Q: What surface does this antibody Fv cover on its target, a DUF86 domain-containing protein from Bacteroidales?

The target sequence: MESTYSHNRTIACNILKQIIGACDMIIGWNSEVKSYDEYLSSQSGMQKLAANSMIIQSIGEGVKKIDRLLPGFLNDNSPEIPWRNIKGIRDHIAHGYFDIDAEIIYDVTLNEIPRLRETFVRLYSLLS

The starting Fv: VH: QVQLQESGPGLVKPSQTLSLTCSFSGFSFNTEDDFIGWIRQPSGKGLEWLAHIDGDDEKFYNPSLKSRLTISKDTSKNQVSLKITSVTAADTAVYFCAHAYYFTHAFDYWGQGTLVTVSS VL: DIQMTQSTSSLSASVGDRVTITCRASQSIRHYLNWYQQKPGKAVKLLIYYAKLLQSGVPSRFSGSGSGTDYTLTISSLQQEDFATYFCQQSLGDTWTFGQGTKLEIK

The predicted pose of the binder on its target:
Amino acid sequence: MESTYSHNRTIACNILKQIIGACDMIIGWNSEVKSYDEYLSSQSGMQKLAANSMIIQSIGEGVKKIDRLLPGFLNDNSPEIPWRNIKGIRDHIAHGYFDIDAEIIYDVTLNEIPRLRETFVRLYSLLS
Amino acid sequence: QVQLQESGPGLVKPSQTLSLTCSFSGFSFNTEDDFIGWIRQPSGKGLEWLAHIDGDDEKFYNPSLKSRLTISKDTSKNQVSLKITSVTAADTAVYFCAHAYYFTHAFDYWGQGTLVTVSS
Amino acid sequence: DIQMTQSTSSLSASVGDRVTITCRASQSIRHYLNWYQQKPGKAVKLLIYYAKLLQSGVPSRFSGSGSGTDYTLTISSLQQEDFATYFCQQSLGDTWTFGQGTKLEIK
Repeated sequence: MESTYSHNRTIACNILKQIIGACDMIIGWNSEVKSYDEYLSSQSGMQKLAANSMIIQSIGEGVKKIDRLLPGFLNDNSPEIPWRNIKGIRDHIAHGYFDIDAEIIYDVTLNEIPRLRETFVRLYSLLS
Repeated sequence: QVQLQESGPGLVKPSQTLSLTCSFSGFSFNTEDDFIGWIRQPSGKGLEWLAHIDGDDEKFYNPSLKSRLTISKDTSKNQVSLKITSVTAADTAVYFCAHAYYFTHAFDYWGQGTLVTVSS
Repeated sequence: DIQMTQSTSSLSASVGDRVTITCRASQSIRHYLNWYQQKPGKAVKLLIYYAKLLQSGVPSRFSGSGSGTDYTLTISSLQQEDFATYFCQQSLGDTWTFGQGTKLEIK
């Protein structure tokens, strides 16, 4: 019979692939953004802000699911990453009704997502 | 509503083990969603984080004090305990327990604190 | 691990003043910074979490700002009840640390 771990590993691998794609998407969308004020300057800027927020929240939720499927995997293979903080990211960036902080979203998108992407790629190679 | 109350010995002699208890109510302490931590404050000084424990029994310690600290819980009694071995006068402080949600990573509810004096 | 520094230990101000209190981390803490208020005889109170998010029940005259290693707490118009000691605290990762505190006193 197929083990629960083998099944969970396959699901976690697919989630990592989706997360890497999401990272690439928002890195690309934001490649020409120079300041968080640009998000607030136009309707298309505000749409991009909302999209970035949704993707960042989805990355956090995906990390939660991987941690449930493969307990210990994230910490054992990347202990330098604050996984507990990342799993809680939704509550930090979406707290308050329609209260999206453009400066925080800009900083996470430009400075944290590229670093996390590299970690996700390495973890994906370990499971594939 | 979340409530926490510290209890301790008041006076402890040097080289003994200090035992503290935090009694809590107002939340279920059975998952990683909740932490209870210990923070101390010597008179006229700042706050120092000592340890915390979550509902899954995962434990975290201040690295500079880790060899002397033991945190534990008894969920049947709604209690969290902290032991500090080999105490000295430097351990004289007000000791607080506090609750944090996993999602905020902030101590949102604090006890009133209990004074522990280490004196011969 | 991560050291938190509040370079000003004591600050004098008058009711109605705008007051800022600063906090510096020894490395980037990625907005995982909280602010607390302590008054004698009262429980410690969380004011701000995640650098900028106001805790429920905290007056809007309190605000947080900063990123990376440098963070500030601002009180826009100081009230009599705001004279207290203020602590920053980082919550990045598994071990948490407090700043030394800044005591806000009546001028």

A: It covers a largely helical patch and an adjoining loop, mixing charged and polar side chains with a few hydrophobic ones. Every structure and outcome here is a computed prediction, with no binding measurements behind it. Residues are numbered sequentially along each chain, and each mutant is compared with the parent sequence, the best design up to that point.

Q: What happens with heavy-chain H105E and light-chain Y32L?

A: The calculation disfavors this mutant. In the parent sequence, the CDR-H3 histidine lies against target R84 and hydrogen-bonds to N85, while the CDR-L1 tyrosine touches target H92 and bonds to the N85 backbone. The mutant cannot be placed reliably, so its contacts are unknown.

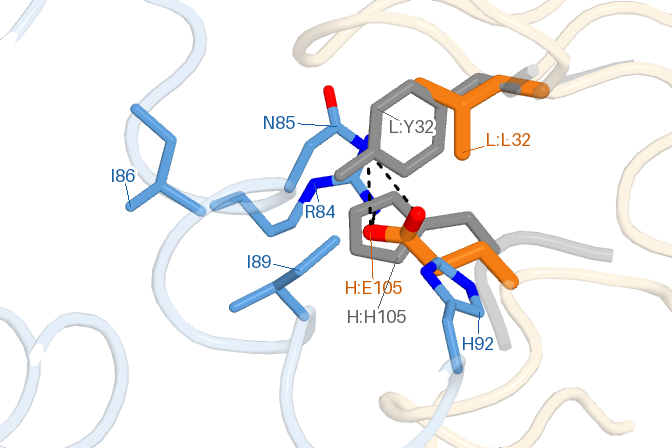
Heavy-chain H105E and light-chain Y32L, with old side chains gray, new ones orange, and target residues including R84, N85 and H92 blue. In every panel, a dashed line is a polar contact in that particular model; the text follows the consensus of the predictions, so the two can differ.

Q: And light-chain H31Y, Y49N and G93A?

A: The modelled interface deteriorates. Originally, light-chain H31 rests on target I104, framework Y49 hydrogen-bonds to target H95, and the backbone of light-chain G93 bonds to target N85. No dependable arrangement emerges for the mutant, and the three effects cannot be separated.

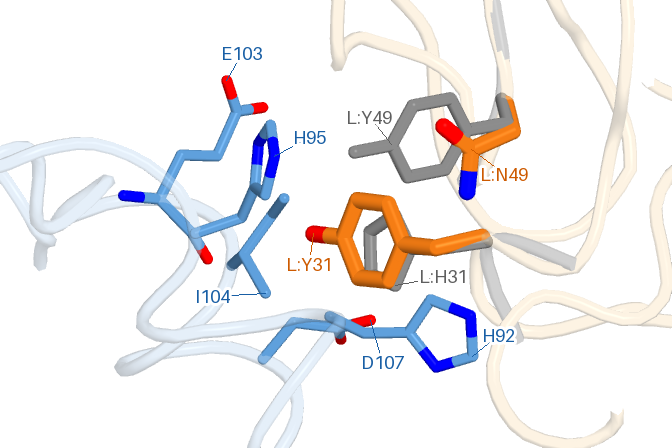
Light-chain H31Y and Y49N, overlaid on the parent sequence's pose, near target H95, I104 and D107.

Q: What about heavy-chain Y102L, in CDR-H3?

A: The modelled interface improves greatly, and this mutant becomes the parent sequence. The tyrosine lies against target R84 and K87 and hydrogen-bonds to the R84 backbone. Leucine gives up that bond but touches both residues, plus target K64 and G88. Heavy-chain D33 gains a salt bridge to target K64 and heavy-chain E32 meets target K87, though heavy-chain F103 loses a backbone bond to target H92. The smaller side chain may let neighboring loops settle closer.

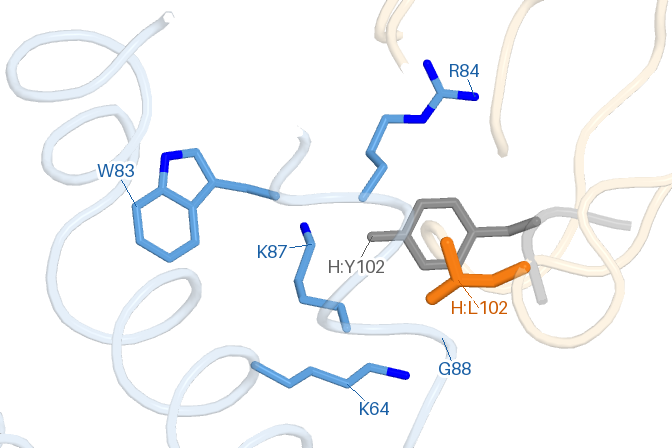
Heavy-chain Y102L among target K64, R84, K87 and G88.

Q: How do light-chain L92D, G93Y and D94S fare?

A: They are strongly disfavored. In the parent sequence, these CDR-L3 positions respectively touch target P82, make a backbone bond to target N85 and form a salt bridge with target R84. The mutant's placement is uncertain; changing charge and bulk together may disturb the loop.

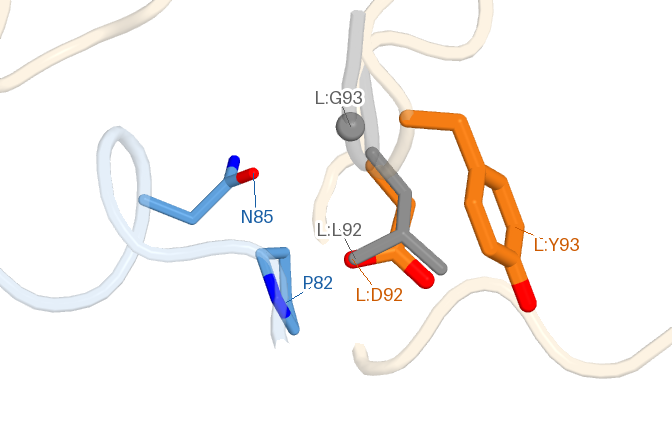
Light-chain G93Y and L92D, overlaid on the parent sequence's pose, beside target P82 and N85.

Q: What of heavy-chain F103R with light-chain L92K and D94L?

A: The modelled interface deteriorates sharply. The phenylalanine contacts target D91 and H92, whereas arginine keeps only D91. Light-chain K92 still reaches target P82, but light-chain L94 has no steady partner to replace the salt bridge with target R84. Any of these changes could contribute.

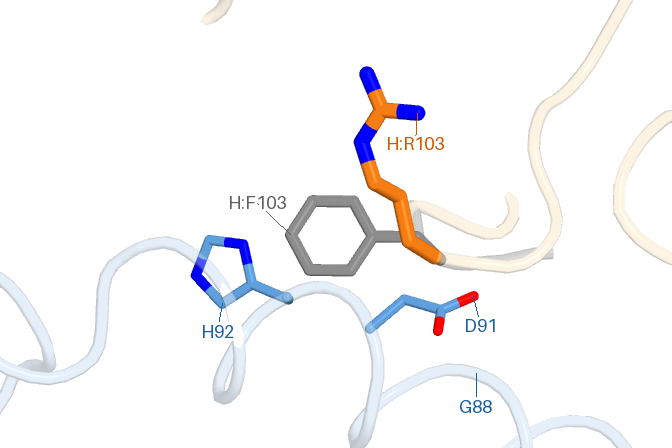
Heavy-chain F103R near target G88, D91 and H92.

Q: And heavy-chain L102Y and H105Y with light-chain Y50W?

A: The calculation heavily disfavors them. Beforehand, heavy-chain L102 and H105 share target R84, and light-chain Y50 lies on target I104; the new contacts cannot be assigned with confidence. Undoing the favored leucine probably contributes, and three larger side chains may crowd the interface.

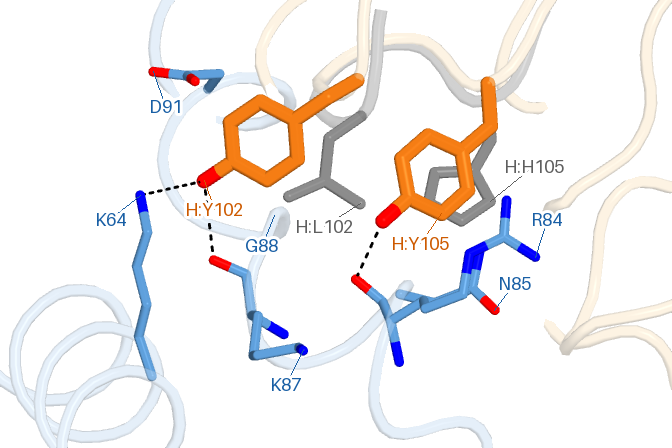
Heavy-chain L102Y and H105Y around target K64, R84, N85 and K87.

Q: What follows from heavy-chain F103S and light-chain Y32K?

A: A large deterioration in the modelled interface. The edits remove a phenylalanine covering target D91 and H92 and a tyrosine bonded to the target N85 backbone. With both rings gone, the prediction settles on no reliable binding geometry.

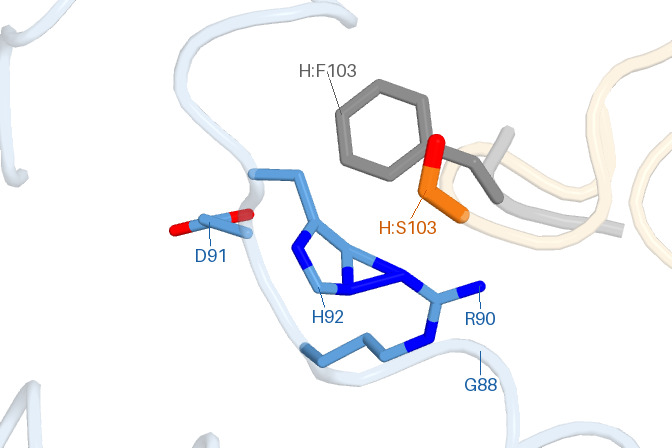
Heavy-chain F103S beside target D91 and H92.

Q: What does light-chain S91R do alone?

A: It is strongly disfavored by the calculation. This CDR-L3 serine bonds to target N85 through its backbone, and the mutant has no trustworthy placement. Since arginine offers the same backbone, its bulk or charge is the likely difficulty.

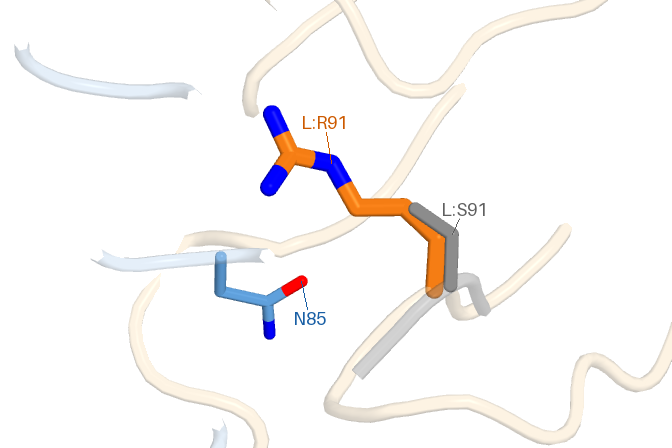
Light-chain S91R next to target N85.

Q: And heavy-chain F103R with light-chain Y50N and S91R?

A: The modelled interface deteriorates badly. The original residues contact target D91 and H92, I104, and N85, respectively, while the mutant's contacts remain unresolved. Light-chain S91R has a similar effect alone, so little can be learned about its companions.

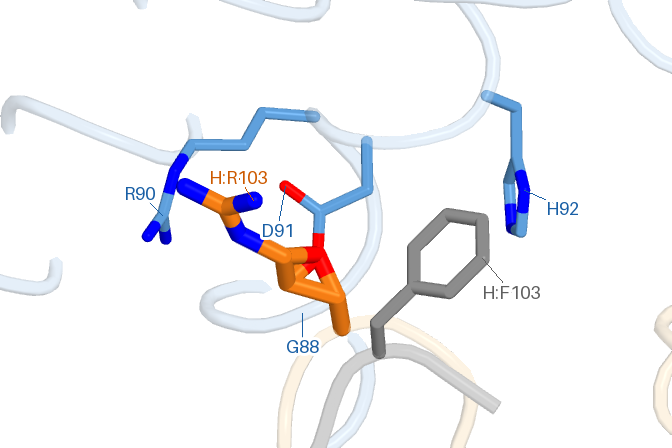
Heavy-chain F103R with target G88, R90, D91 and H92.

Q: How about light-chain Y32T?

A: This mutant is disfavored. Tyrosine lies against target N85 and hydrogen-bonds to its backbone, but threonine only grazes it. Both carry a hydroxyl, which suggests that the ring's reach and surface matter.

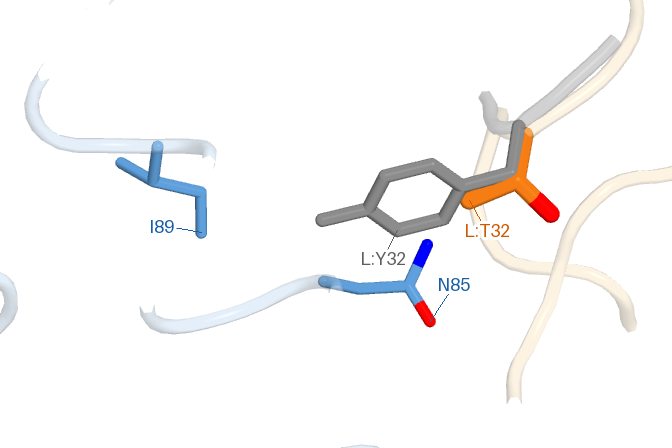
Light-chain Y32T near target N85 and I89.

Q: What about light-chain Y32F, Y50D and K52R?

A: The modelled interface deteriorates. Phenylalanine stays against target N85 but lacks the hydroxyl for the hydrogen bond. In CDR-L2, aspartate hardly reaches target I104, and arginine keeps the lysine's salt bridges to target D101 and E103 while leaving I104. The lost bond and thinner hydrophobic cover may both count.

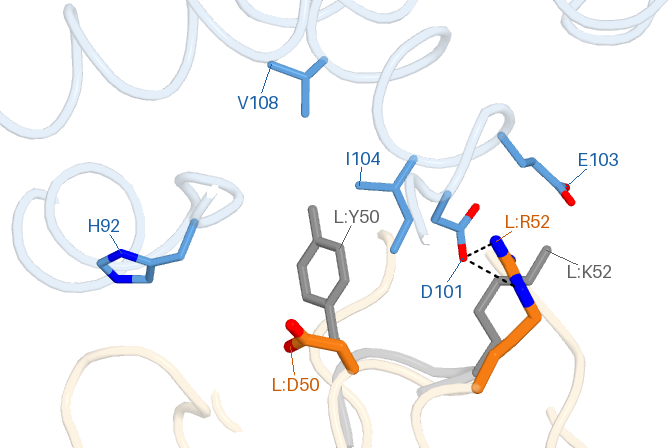
Light-chain K52R and Y50D by target D101, E103 and I104.

Q: And heavy-chain F35L with light-chain D94E?

A: The calculation strongly disfavors the pair. Both original residues engage target R84, the CDR-H1 phenylalanine by packing and the aspartate by a salt bridge. Leucine makes no lasting contact, and glutamate touches R84 without the bridge. The Fv shifts, with heavy-chain D54 now pairing with R84, so even conservative edits can rearrange a modelled interface.

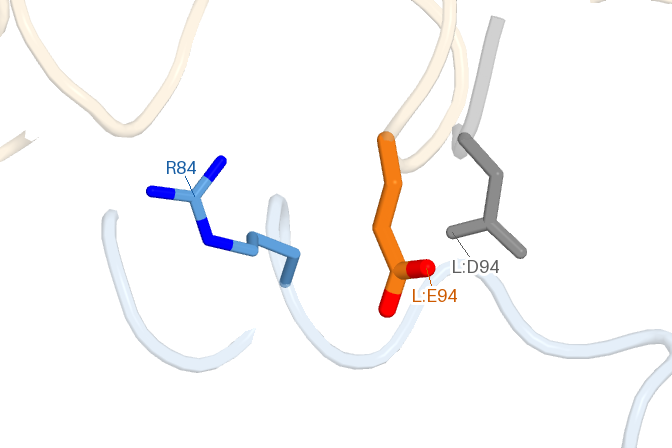
Light-chain D94E beside target R84.

Q: What happens with light-chain L92T?

A: The modelled interface deteriorates greatly. Leucine rests on target P82, whereas threonine merely brushes P82 and N85. Heavy-chain F103 regains its backbone bond to target H92, but that apparently cannot replace nonpolar contact with the proline ring.

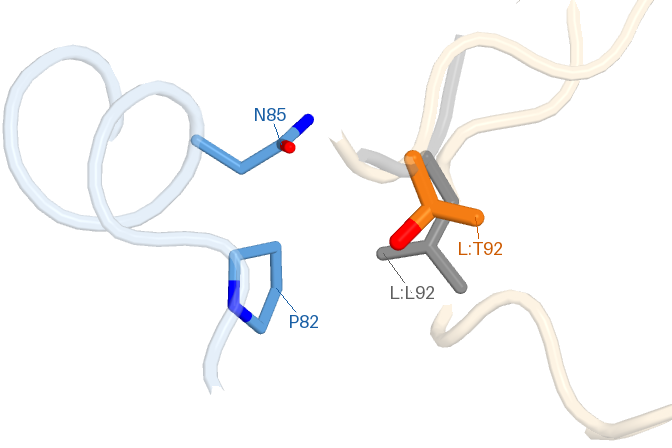
Light-chain L92T near target P82 and N85.

Q: How do heavy-chain F103N and H105Q fare with light-chain K52H?

A: The calculation is essentially indifferent, and the parent sequence stays. Asparagine keeps target D91 but loses H92. The new light-chain histidine keeps target I104 but lacks the lysine's salt bridges. Glutamine hydrogen-bonds to target N85 and the R84 backbone, where heavy-chain H105 only packs, so gains may offset losses.

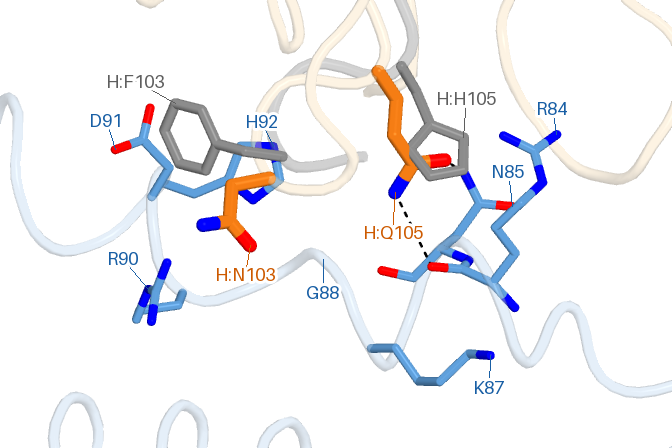
Heavy-chain F103N and H105Q among target R84, N85, D91 and H92.

Q: What of heavy-chain F103E and light-chain L53K?

A: This mutant is favored, and both edits enter the parent sequence. The CDR-L2 leucine scarcely reaches the target, but lysine forms a salt bridge with target D99 and hydrogen-bonds to the I93 and D99 backbones. Glutamate keeps the contact with target D91 and adds backbone bonding to H92, despite placing like charges together. The lysine's bonds plausibly outweigh that repulsion, although neither edit is isolated.

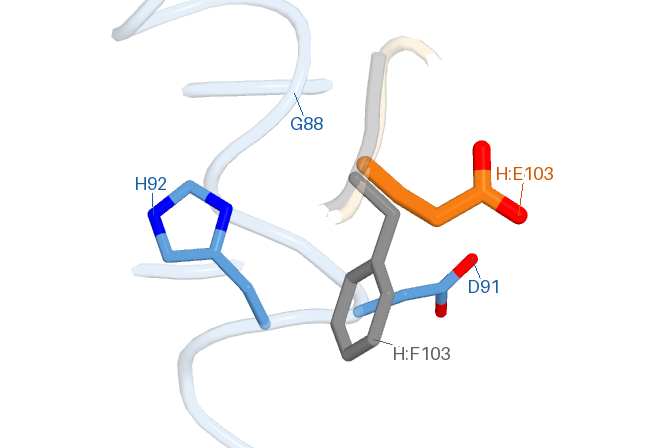
Heavy-chain F103E beside target G88, D91 and H92.

Q: And heavy-chain E58N and H105N with light-chain H31Y?

A: The modelled interface improves, and all three edits are carried forward. Tyrosine retains the light-chain histidine's hydrogen bond to target D107 and adds packing against I104 and D107. Heavy-chain position 58, in CDR-H2, has no steady contact either way, and heavy-chain N105 only skims target R84 and N85, where histidine packs against N85. Light-chain R30 gains contact with target E112, while light-chain D94 loses its salt bridge. The tyrosine is a plausible contributor, but it also appears in an earlier disfavored mutant, so context seems to matter.

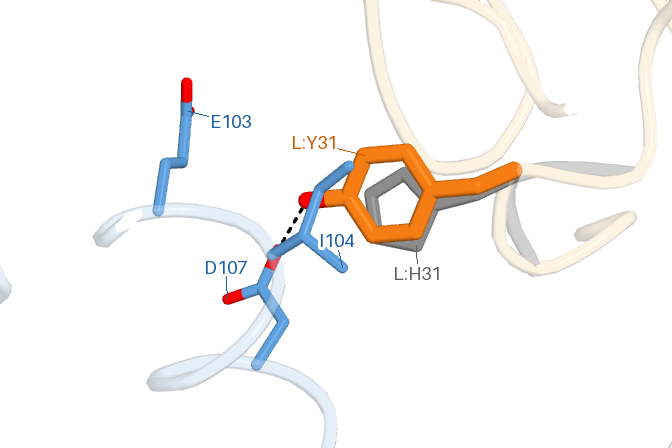
Light-chain H31Y near target E103, I104 and D107.

Q: What about heavy-chain E103R with light-chain Y49R and K52N?

A: They are strongly disfavored. The heavy-chain arginine still touches target D91 but loses the backbone bond to H92. Light-chain position 49 remains marginal, and the asparagine trades salt bridges with target D101 and E103 for a hydrogen bond to D101. Relieving the repulsion near target D91 seemingly does not cover these losses.

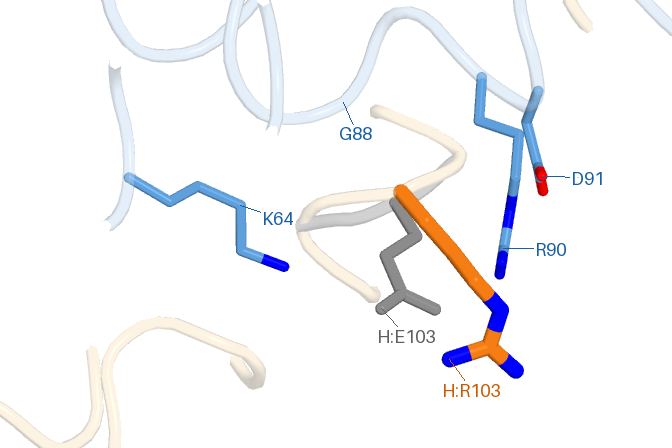
Heavy-chain E103R with target K64, G88, R90 and D91.

Q: Which design ranks highest overall?

A: The one carrying heavy-chain E58N, Y102L, F103E and H105N with light-chain H31Y and L53K. The calculation greatly favors it over the start and predicts its interface with confidence.

Its sequence: VH: QVQLQESGPGLVKPSQTLSLTCSFSGFSFNTEDDFIGWIRQPSGKGLEWLAHIDGDDNKFYNPSLKSRLTISKDTSKNQVSLKITSVTAADTAVYFCAHAYLETNAFDYWGQGTLVTVSS VL: DIQMTQSTSSLSASVGDRVTITCRASQSIRYYLNWYQQKPGKAVKLLIYYAKKLQSGVPSRFSGSGSGTDYTLTISSLQQEDFATYFCQQSLGDTWTFGQGTKLEIK

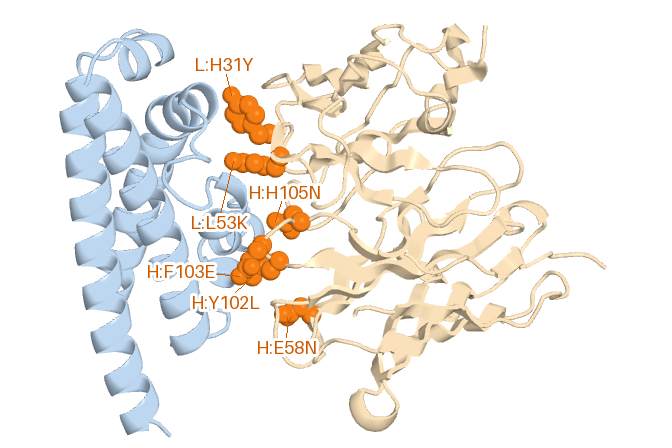
The whole complex, with the target pale blue, the binder pale orange and side chains that differ from the start as orange spheres.

Q: What does this target want from a binder?

A: Single edits give the clearest guidance. The predictions favor leucine over tyrosine at heavy-chain 102 against target R84, leucine over threonine at light-chain 92 against target P82, and light-chain Y32 and a small S91 at target N85.

Combined edits suggest, less firmly, light-chain lysines at 52 and 53 facing target D99, D101 and E103, and light-chain tyrosines at 31 and 50 over target I104. The top design also keeps heavy-chain F35 on target R84, light-chain G93 at target N85, and acidic heavy-chain E32 and D33 opposite target K87 and K64. Heavy-chain 103 and 105 accept some polar replacements.

The predictions argue against arginine at light-chain 91, threonine at light-chain 32 or 92, and changing heavy-chain F35 and light-chain D94 together. Every mutant with arginine at heavy-chain 103 is also strongly disfavored, though always alongside other edits.